Target, a bacterial nucleoside 2-deoxyribosyltransferase: MKDTLKTVISGSYRKHFNQMLEVKTFLEQEGIHVLAPVSHGIVNPGEEFIILDEDPIEDPRTLQDSIFAKIRASSFLVIANIDDYIGKAAVLEMGYAAAMGLQILSVEKVSDPNLAGYCRLMEDVFPRWKNNKEAMAGDRLCLKVN

Starting design, a 65-residue minibinder: MSSVRELLRELVRRARAPRRIDPEEVERLERAVREYMEENKEDEFDFGLFVSGFIIGLKARLRRR

Folding the sequences together gives this model.
């Protein structure tokens, strides 16, 4: 049986997809399995293949149900509240995660008093994230301990 | 305002504990939120979204029993 912790990163794909991928890379380096976002298909296998990264689900309600299923499978939720922005879909997902009994980790401090009491800072749970925050200004995480 | 927030806070606490979710408490929260939002709808949009997701989640937990 695998004891791997799993998470979903909630955030704005339109505004912050690159930053969400940086959070994903960090969490994977911490040993966390990230169920969403799905990789955009960066593959380095040395083999030929074609992967369509597009989700075949086009119905908005079915897409939402897919995200909720991933949250149900998760150990905690991460919100990528870059530049103090939490989108409407992410707020809905936060409520769902709370109902599942999950801790909610925020990449930055949450300023909205209606939401702040239900979140913890990610750097308080994963202290190494503090290093990545300083490097996050458009740079990929390249840190490697010997 | 404060009574619905207290009920929400208590239900979040119970959701995070190894406890059963009482269907009657979910219905109470849903009614309290509906009444609260009717009185405060323009000023509390994000609160309403959070609670909507929470109620959806609690109902999903009840179906998985």
């Amino acid at each position: 049986m695998k004891d791997t912790l799993k998470t979903v990163i909630s955030g704005s794909y339109r505004k912050h997809f690159n930053q969400m991928l940086e959070v994903k890379t960090f969490l994977e380096q911490e040993g966390i399995h990230v169920l969403a976002p799905v990789s955009h298909g960066i593959v380095n296998p040395g083999e030929e293949f074609i992967i369509l990264d597009e989700d075949p689900i086009e119905d908005p309600r079915t897409l939402q149900d897919s995200i909720f299923a991933k949250i149900r499978a998760s150990s905690f939720l991460v919100i990528a509240n870059i530049d103090d922005y939490i989108g409407k879909a992410a707020v809905l997902e936060m409520g769902y995660a709370a109902a599942m009994g999950l801790q909610i980790l925020s990449v930055e401090k949450v300023s909205d008093p209606n939401l702040a009491g239900y979140c913890r800072l990610m750097e308080d749970v994963f202290p190494r994230w503090k290093n990545n925050k300083e490097a996050m200004a458009g740079d990929r995480l390249c840190l490697k301990v010997n | 305002m404060s009574s619905v927030r207290e009920l929400l806070r208590e239900l979040v606490r119970r959701a995070r504990a190894p406890r059963r979710i009482d269907p009657e408490e979910v219905e109470r929260l849903e009614r309290a939120v509906r009444e609260y939002m009717e009185e405060n709808k323009e000023d509390e949009f994000d609160f309403g979204l959070f609670v909507s997701g929470f109620i959806i989640g609690l109902k999903a937990r009840l179906r998985r029993r």

The site is largely helical. The binder's second helix lies along the target's Lys88 to Met100, with Phe50 and Phe54 against a mostly nonpolar stretch that includes Gly95, Ala98 and Ala99. Its first helix reaches the target's Tyr118 and neighboring loops. All structures and binding effects here are model predictions, not experimental findings.

The first design changes the binder's leucine 49 to lysine and glycine 57 to arginine; predicted binding falls sharply. Leu49 packs against the target's Lys88 and Val91, while Gly57 sits just off Tyr96, Ala99 and Met100. The variant has no reliable pose. Charge repulsion from Lys88 or crowding at position 57 could be responsible.

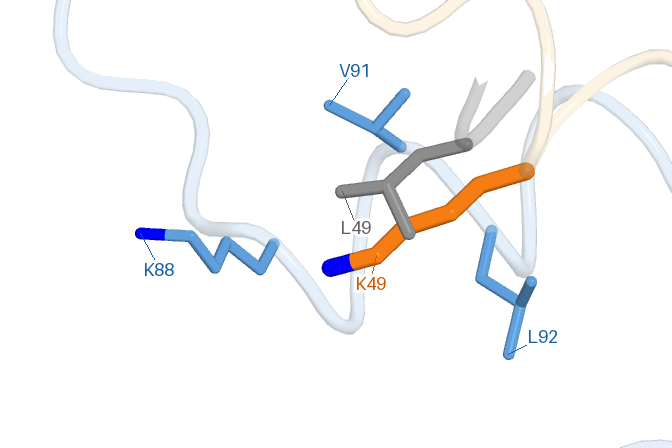
Leucine 49 to lysine, laid onto the earlier pose near Lys88, Val91 and Leu92, with the old side chain gray, the new one orange and target residues blue. Only one of the repeated predictions is pictured each time, with dashes for its possible hydrogen bonds; a bond that most other predictions lack is treated as absent in the text.

Changing phenylalanine 45 to glutamate, on the second helix, is likely an improvement. Both residues pack against the target's Lys88, but glutamate adds a salt bridge, which plausibly explains the gain. Glu45 is carried forward.

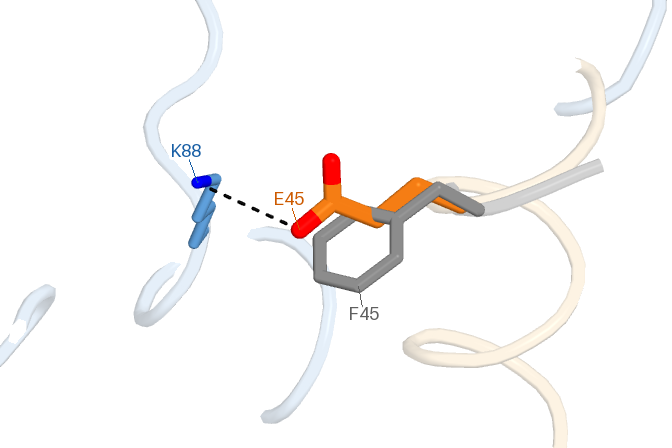
Phenylalanine 45 to glutamate, beside the target's Lys88.

With leucine 8 changed to phenylalanine, the binder is predicted to bind about as strongly as the best design so far. Either side chain rests on the target's Tyr118. The binder's Arg16 loses its contact with Gln103 and its hydrogen bonds to the Leu102 and Tyr118 backbones, at no apparent net cost. Leu8 stays.

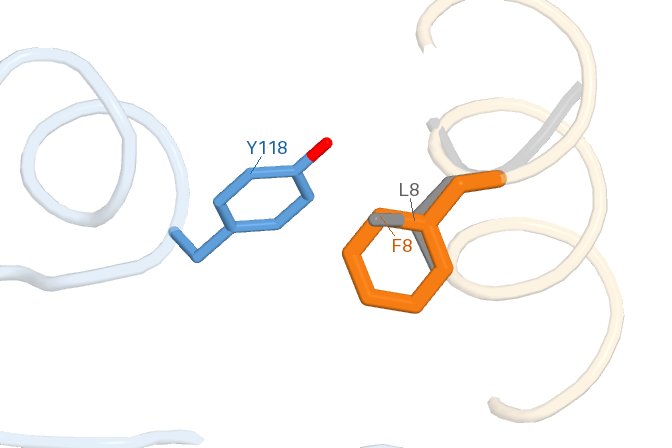
Leucine 8 to phenylalanine, beside the target's Tyr118.

The next design changes glutamate 45 to tryptophan and glycine 57 to tryptophan; modelled binding is diminished. Trp57 packs against the target's Tyr96, Ala99 and Met100, but Trp45 loses hold of Lys88, and the binder's Leu8 and Val12 leave Tyr118. The missing salt bridge and a shift forced by the added bulk may both contribute.

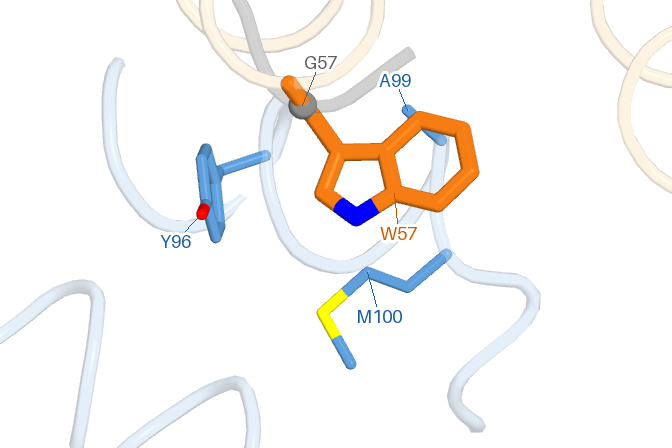
Glycine 57 to tryptophan, with the target's Tyr96, Ala99 and Met100.

Changing serine 2 to lysine is likely a wash. This loop position near the start of the binder makes no lasting target contact with either residue, so the new charge has no evident partner. Ser2 is kept.

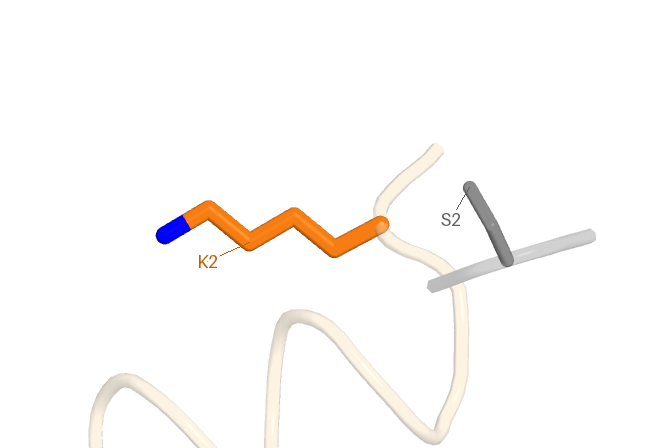
Serine 2 to lysine, with the old binder laid onto the new pose and no target residue close enough to draw.

With phenylalanine 50 changed to isoleucine, the binder is expected to bind more weakly than the best design so far. Phe50 touches the target's Met94, Gly95, Leu115 and Tyr118. Isoleucine trades Gly95 for Val91, and the binder's Arg16 again loses contacts. A flat ring probably fills the space over glycine better than a smaller, branched chain.

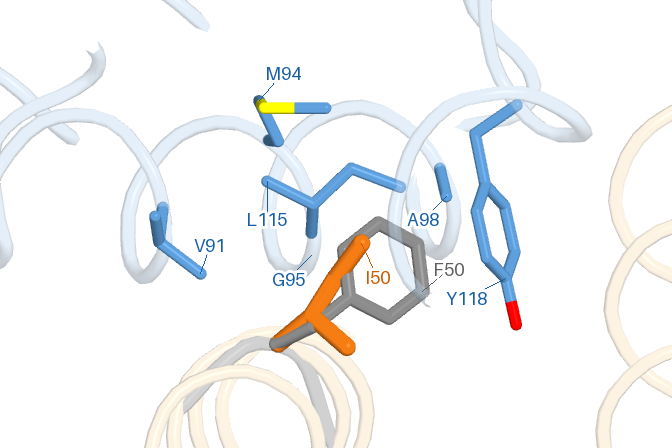
Phenylalanine 50 to isoleucine, among the target's Val91, Met94, Gly95, Leu115 and Tyr118.

When glutamate 45 becomes aspartate, predicted binding is reduced. The charge is the same, but both the packing and the salt bridge with the target's Lys88 disappear. Aspartate is one methylene shorter and apparently cannot reach.

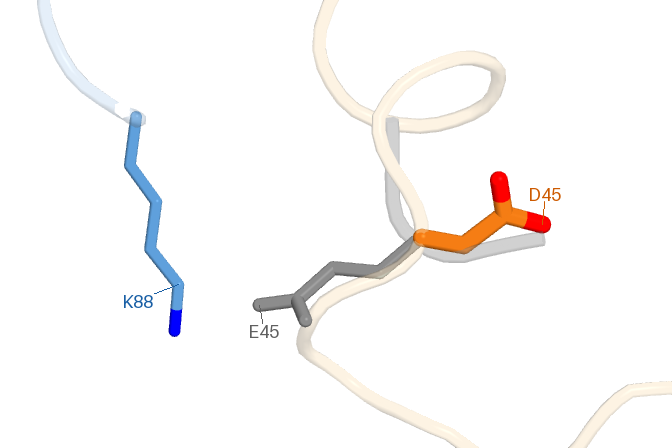
Glutamate 45 to aspartate, near the target's Lys88.

Changing phenylalanine 54 to lysine is likely a major setback. Phe54 covers the target's Gly95, Ala98 and Ala99, and with lysine the model cannot place the binder confidently. These small nonpolar residues offer nothing to compensate a buried charge, which probably accounts for the loss.

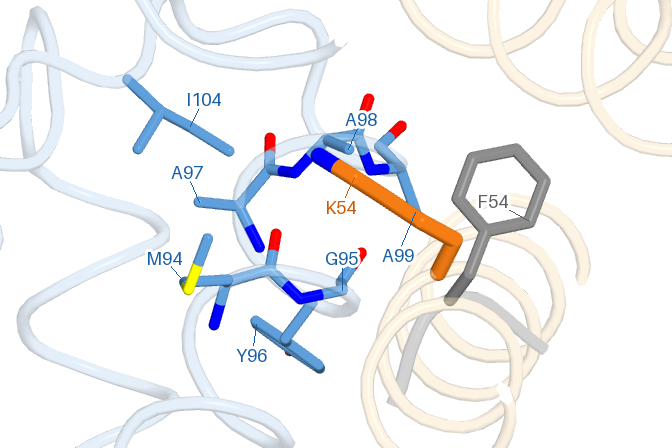
Phenylalanine 54 to lysine, laid onto the earlier pose near the target's Gly95, Ala98 and Ala99.

With phenylalanine 54 changed to tryptophan and leucine 58 to glutamate, the binder is predicted to bind far more weakly than the best design so far. Trp54 keeps the old packing and adds a backbone hydrogen bond to the target's Gly95, while Glu58 still touches Ala99. However, the first helix loses contacts through Leu8, Val12 and Ala15. The larger ring may push it away, or the acid may suit Ala99 poorly.

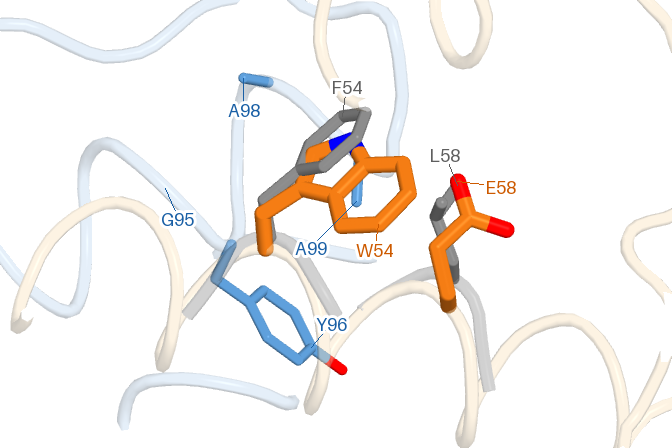
Phenylalanine 54 to tryptophan and leucine 58 to glutamate, with the target's Gly95, Tyr96, Ala98 and Ala99.

Leucine 8 becomes isoleucine in the next design; computed binding is diminished. Ile8 still packs on the target's Tyr118, and the minor contact shifts elsewhere do not explain the drop. Unlike leucine and phenylalanine, isoleucine branches next to the backbone, which may suit this helical position less well.

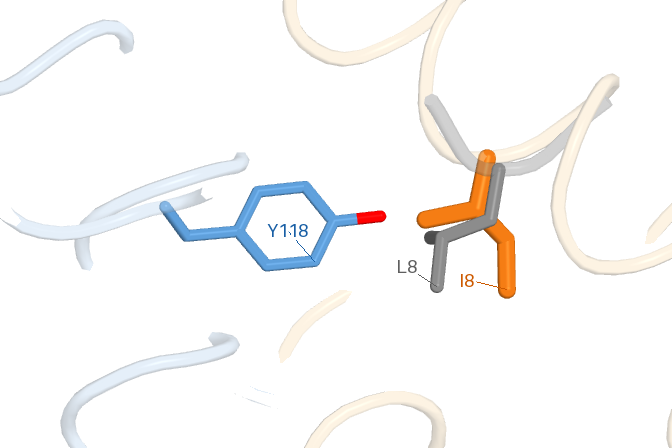
Leucine 8 to isoleucine, beside the target's Tyr118.

Changing leucine 49 to isoleucine likely makes little difference. Isoleucine keeps the packing against the target's Lys88 and Val91 and adds Leu92. Either nonpolar shape seems to serve, and Leu49 stays.

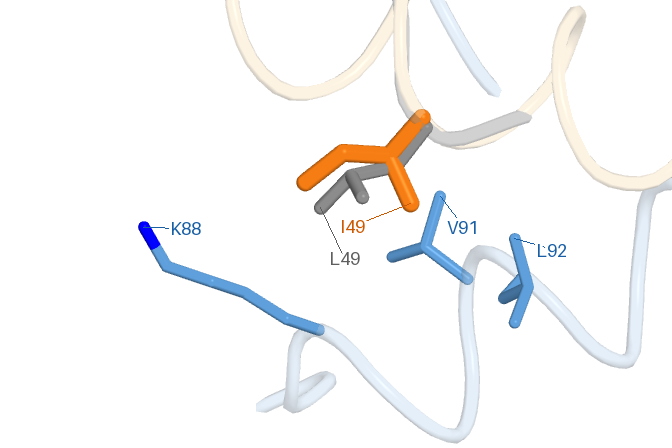
Leucine 49 to isoleucine, with the target's Lys88, Val91 and Leu92.

With isoleucine 56 changed to valine, predicted binding roughly matches that of the best design so far. Both residues lean on the target's Tyr96, so isoleucine's extra carbon appears dispensable. The change is not carried forward.

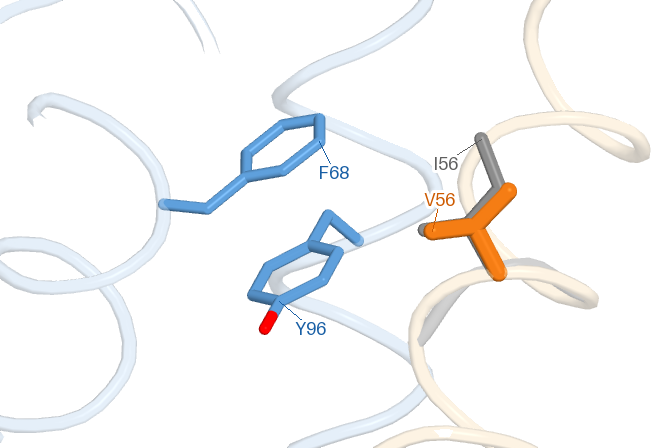
Isoleucine 56 to valine, near the target's Phe68 and Tyr96.

Another design changes isoleucine 56 to alanine and leucine 58 to aspartate; modelled binding is greatly diminished. Ala56 still reaches the target's Tyr96, but Asp58 only grazes Ala99, and the binder's Leu8 leaves Tyr118. Both changes remove nonpolar surface, and either could drive the loss.

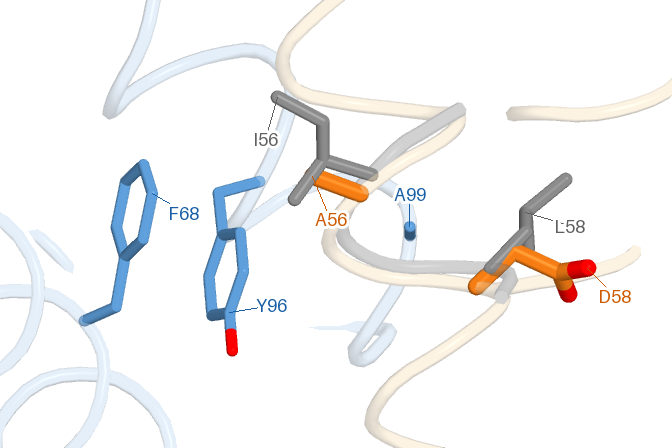
Isoleucine 56 to alanine and leucine 58 to aspartate, with the target's Phe68, Tyr96 and Ala99.

Changing aspartate 46 to leucine and alanine 60 to methionine is likely an improvement. Asp46 sits close to the like charge of the target's Asp112, whereas leucine is neutral and only brushes Val91, Asp112 and Leu115. Ala60 scarcely meets Tyr96, whereas the longer methionine packs against Arg72. Relieved repulsion, added packing or both may explain the gain. Both changes join Glu45 in the best design so far.

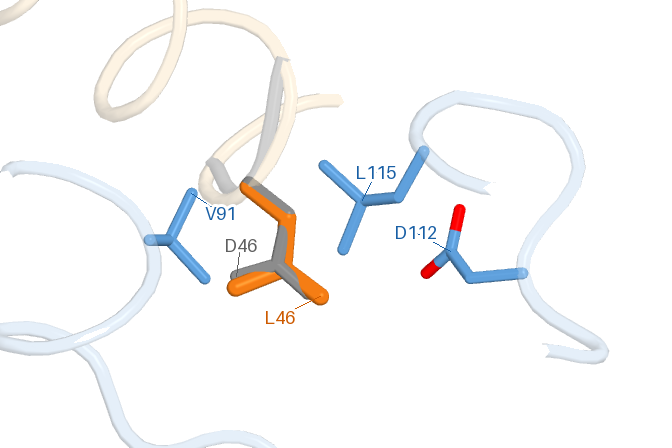
Aspartate 46 to leucine, with the target's Val91, Asp112 and Leu115.

With leucine 49 changed to isoleucine and leucine 58 to phenylalanine, the binder is expected to bind far more weakly than the best design so far. Ile49 again adds the target's Leu92, Phe58 still meets Ala99, and the binder's Glu45 loses its packing against Lys88. Because Ile49 alone is tolerated in the earlier background, suspicion falls on the bulk of Phe58, though the contacts hardly explain so large a drop.

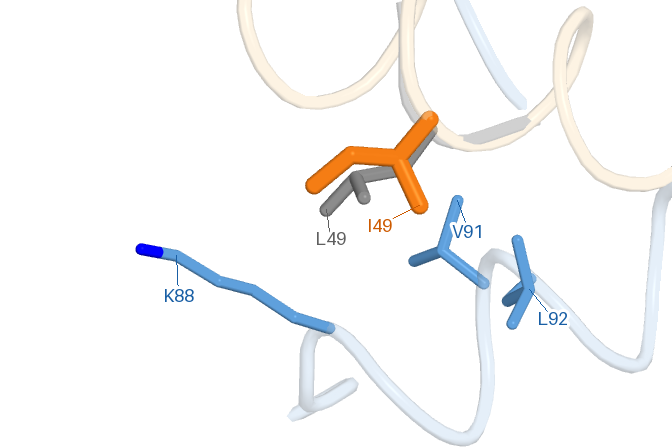
Leucine 49 to isoleucine, beside the target's Lys88, Val91 and Leu92.

When phenylalanine 47 becomes leucine and serine 52 becomes glutamate, predicted binding is reduced. Leu47 keeps the contact with the target's Asn114, and Glu52 packs against Leu92, which serine only skims. The contacts give no clear cause, although losing a ring or placing a charge against leucine could be costly.

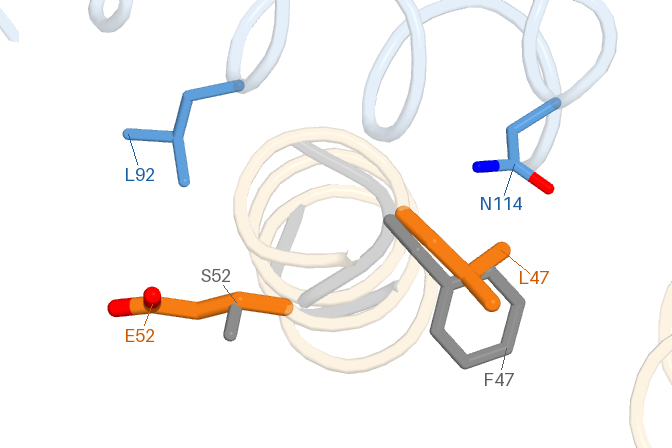
Phenylalanine 47 to leucine and serine 52 to glutamate, with the target's Leu92 and Asn114.

Changing alanine 15 to proline and arginine 61 to glycine is likely a severe setback. Ala15 packs against the target's Ala99, while Arg61 hydrogen bonds to that residue's backbone and lies against Met100. Neither replacement holds a contact, and the binder's Arg16 loses its hydrogen bond to Leu102. Proline and glycine also tend to destabilize helices, which may compound the loss.

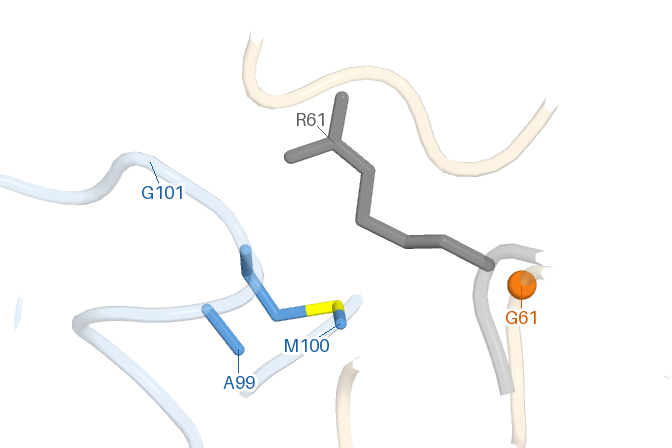
Arginine 61 to glycine, with the target's Ala99, Met100 and Gly101.

The best design overall changes phenylalanine 45 to glutamate, aspartate 46 to leucine and alanine 60 to methionine. It has a confidently modelled interface and is predicted to bind more strongly than the starting design.

Final design: MSSVRELLRELVRRARAPRRIDPEEVERLERAVREYMEENKEDEELFGLFVSGFIIGLKMRLRRR

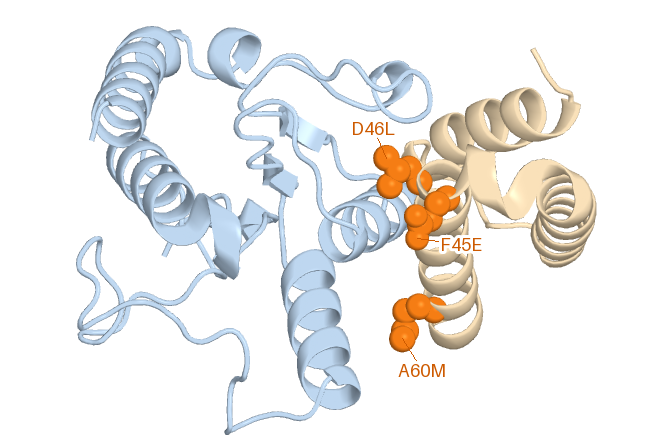
The final complex, with the target pale blue, the binder pale orange and the side chains that differ from the start as orange spheres.

For this target, the predictions favor a nonpolar core on the binder's second helix. Phe50 and Phe54 cover the target surface around Gly95, supported by leucine or isoleucine at 49, isoleucine or valine at 56, and leucine at 58. On the first helix, leucine or phenylalanine at 8 suits Tyr118, with Val12 and Ala15 continuing the packing and Arg16, like Arg61 on the second helix, bonding to the target's backbone.

At the edges, the predictions favor glutamate at 45, long enough to reach Lys88, and the pairing of a neutral Leu46 near Asp112 with Met60 against Arg72. They argue against lysine at 54, aspartate at 45, and isoleucine at 8 or 50. On the less certain evidence of paired changes, they also discourage charge or extra bulk in the core, replacing Gly57 or Leu58, and introducing helix breakers at contact positions.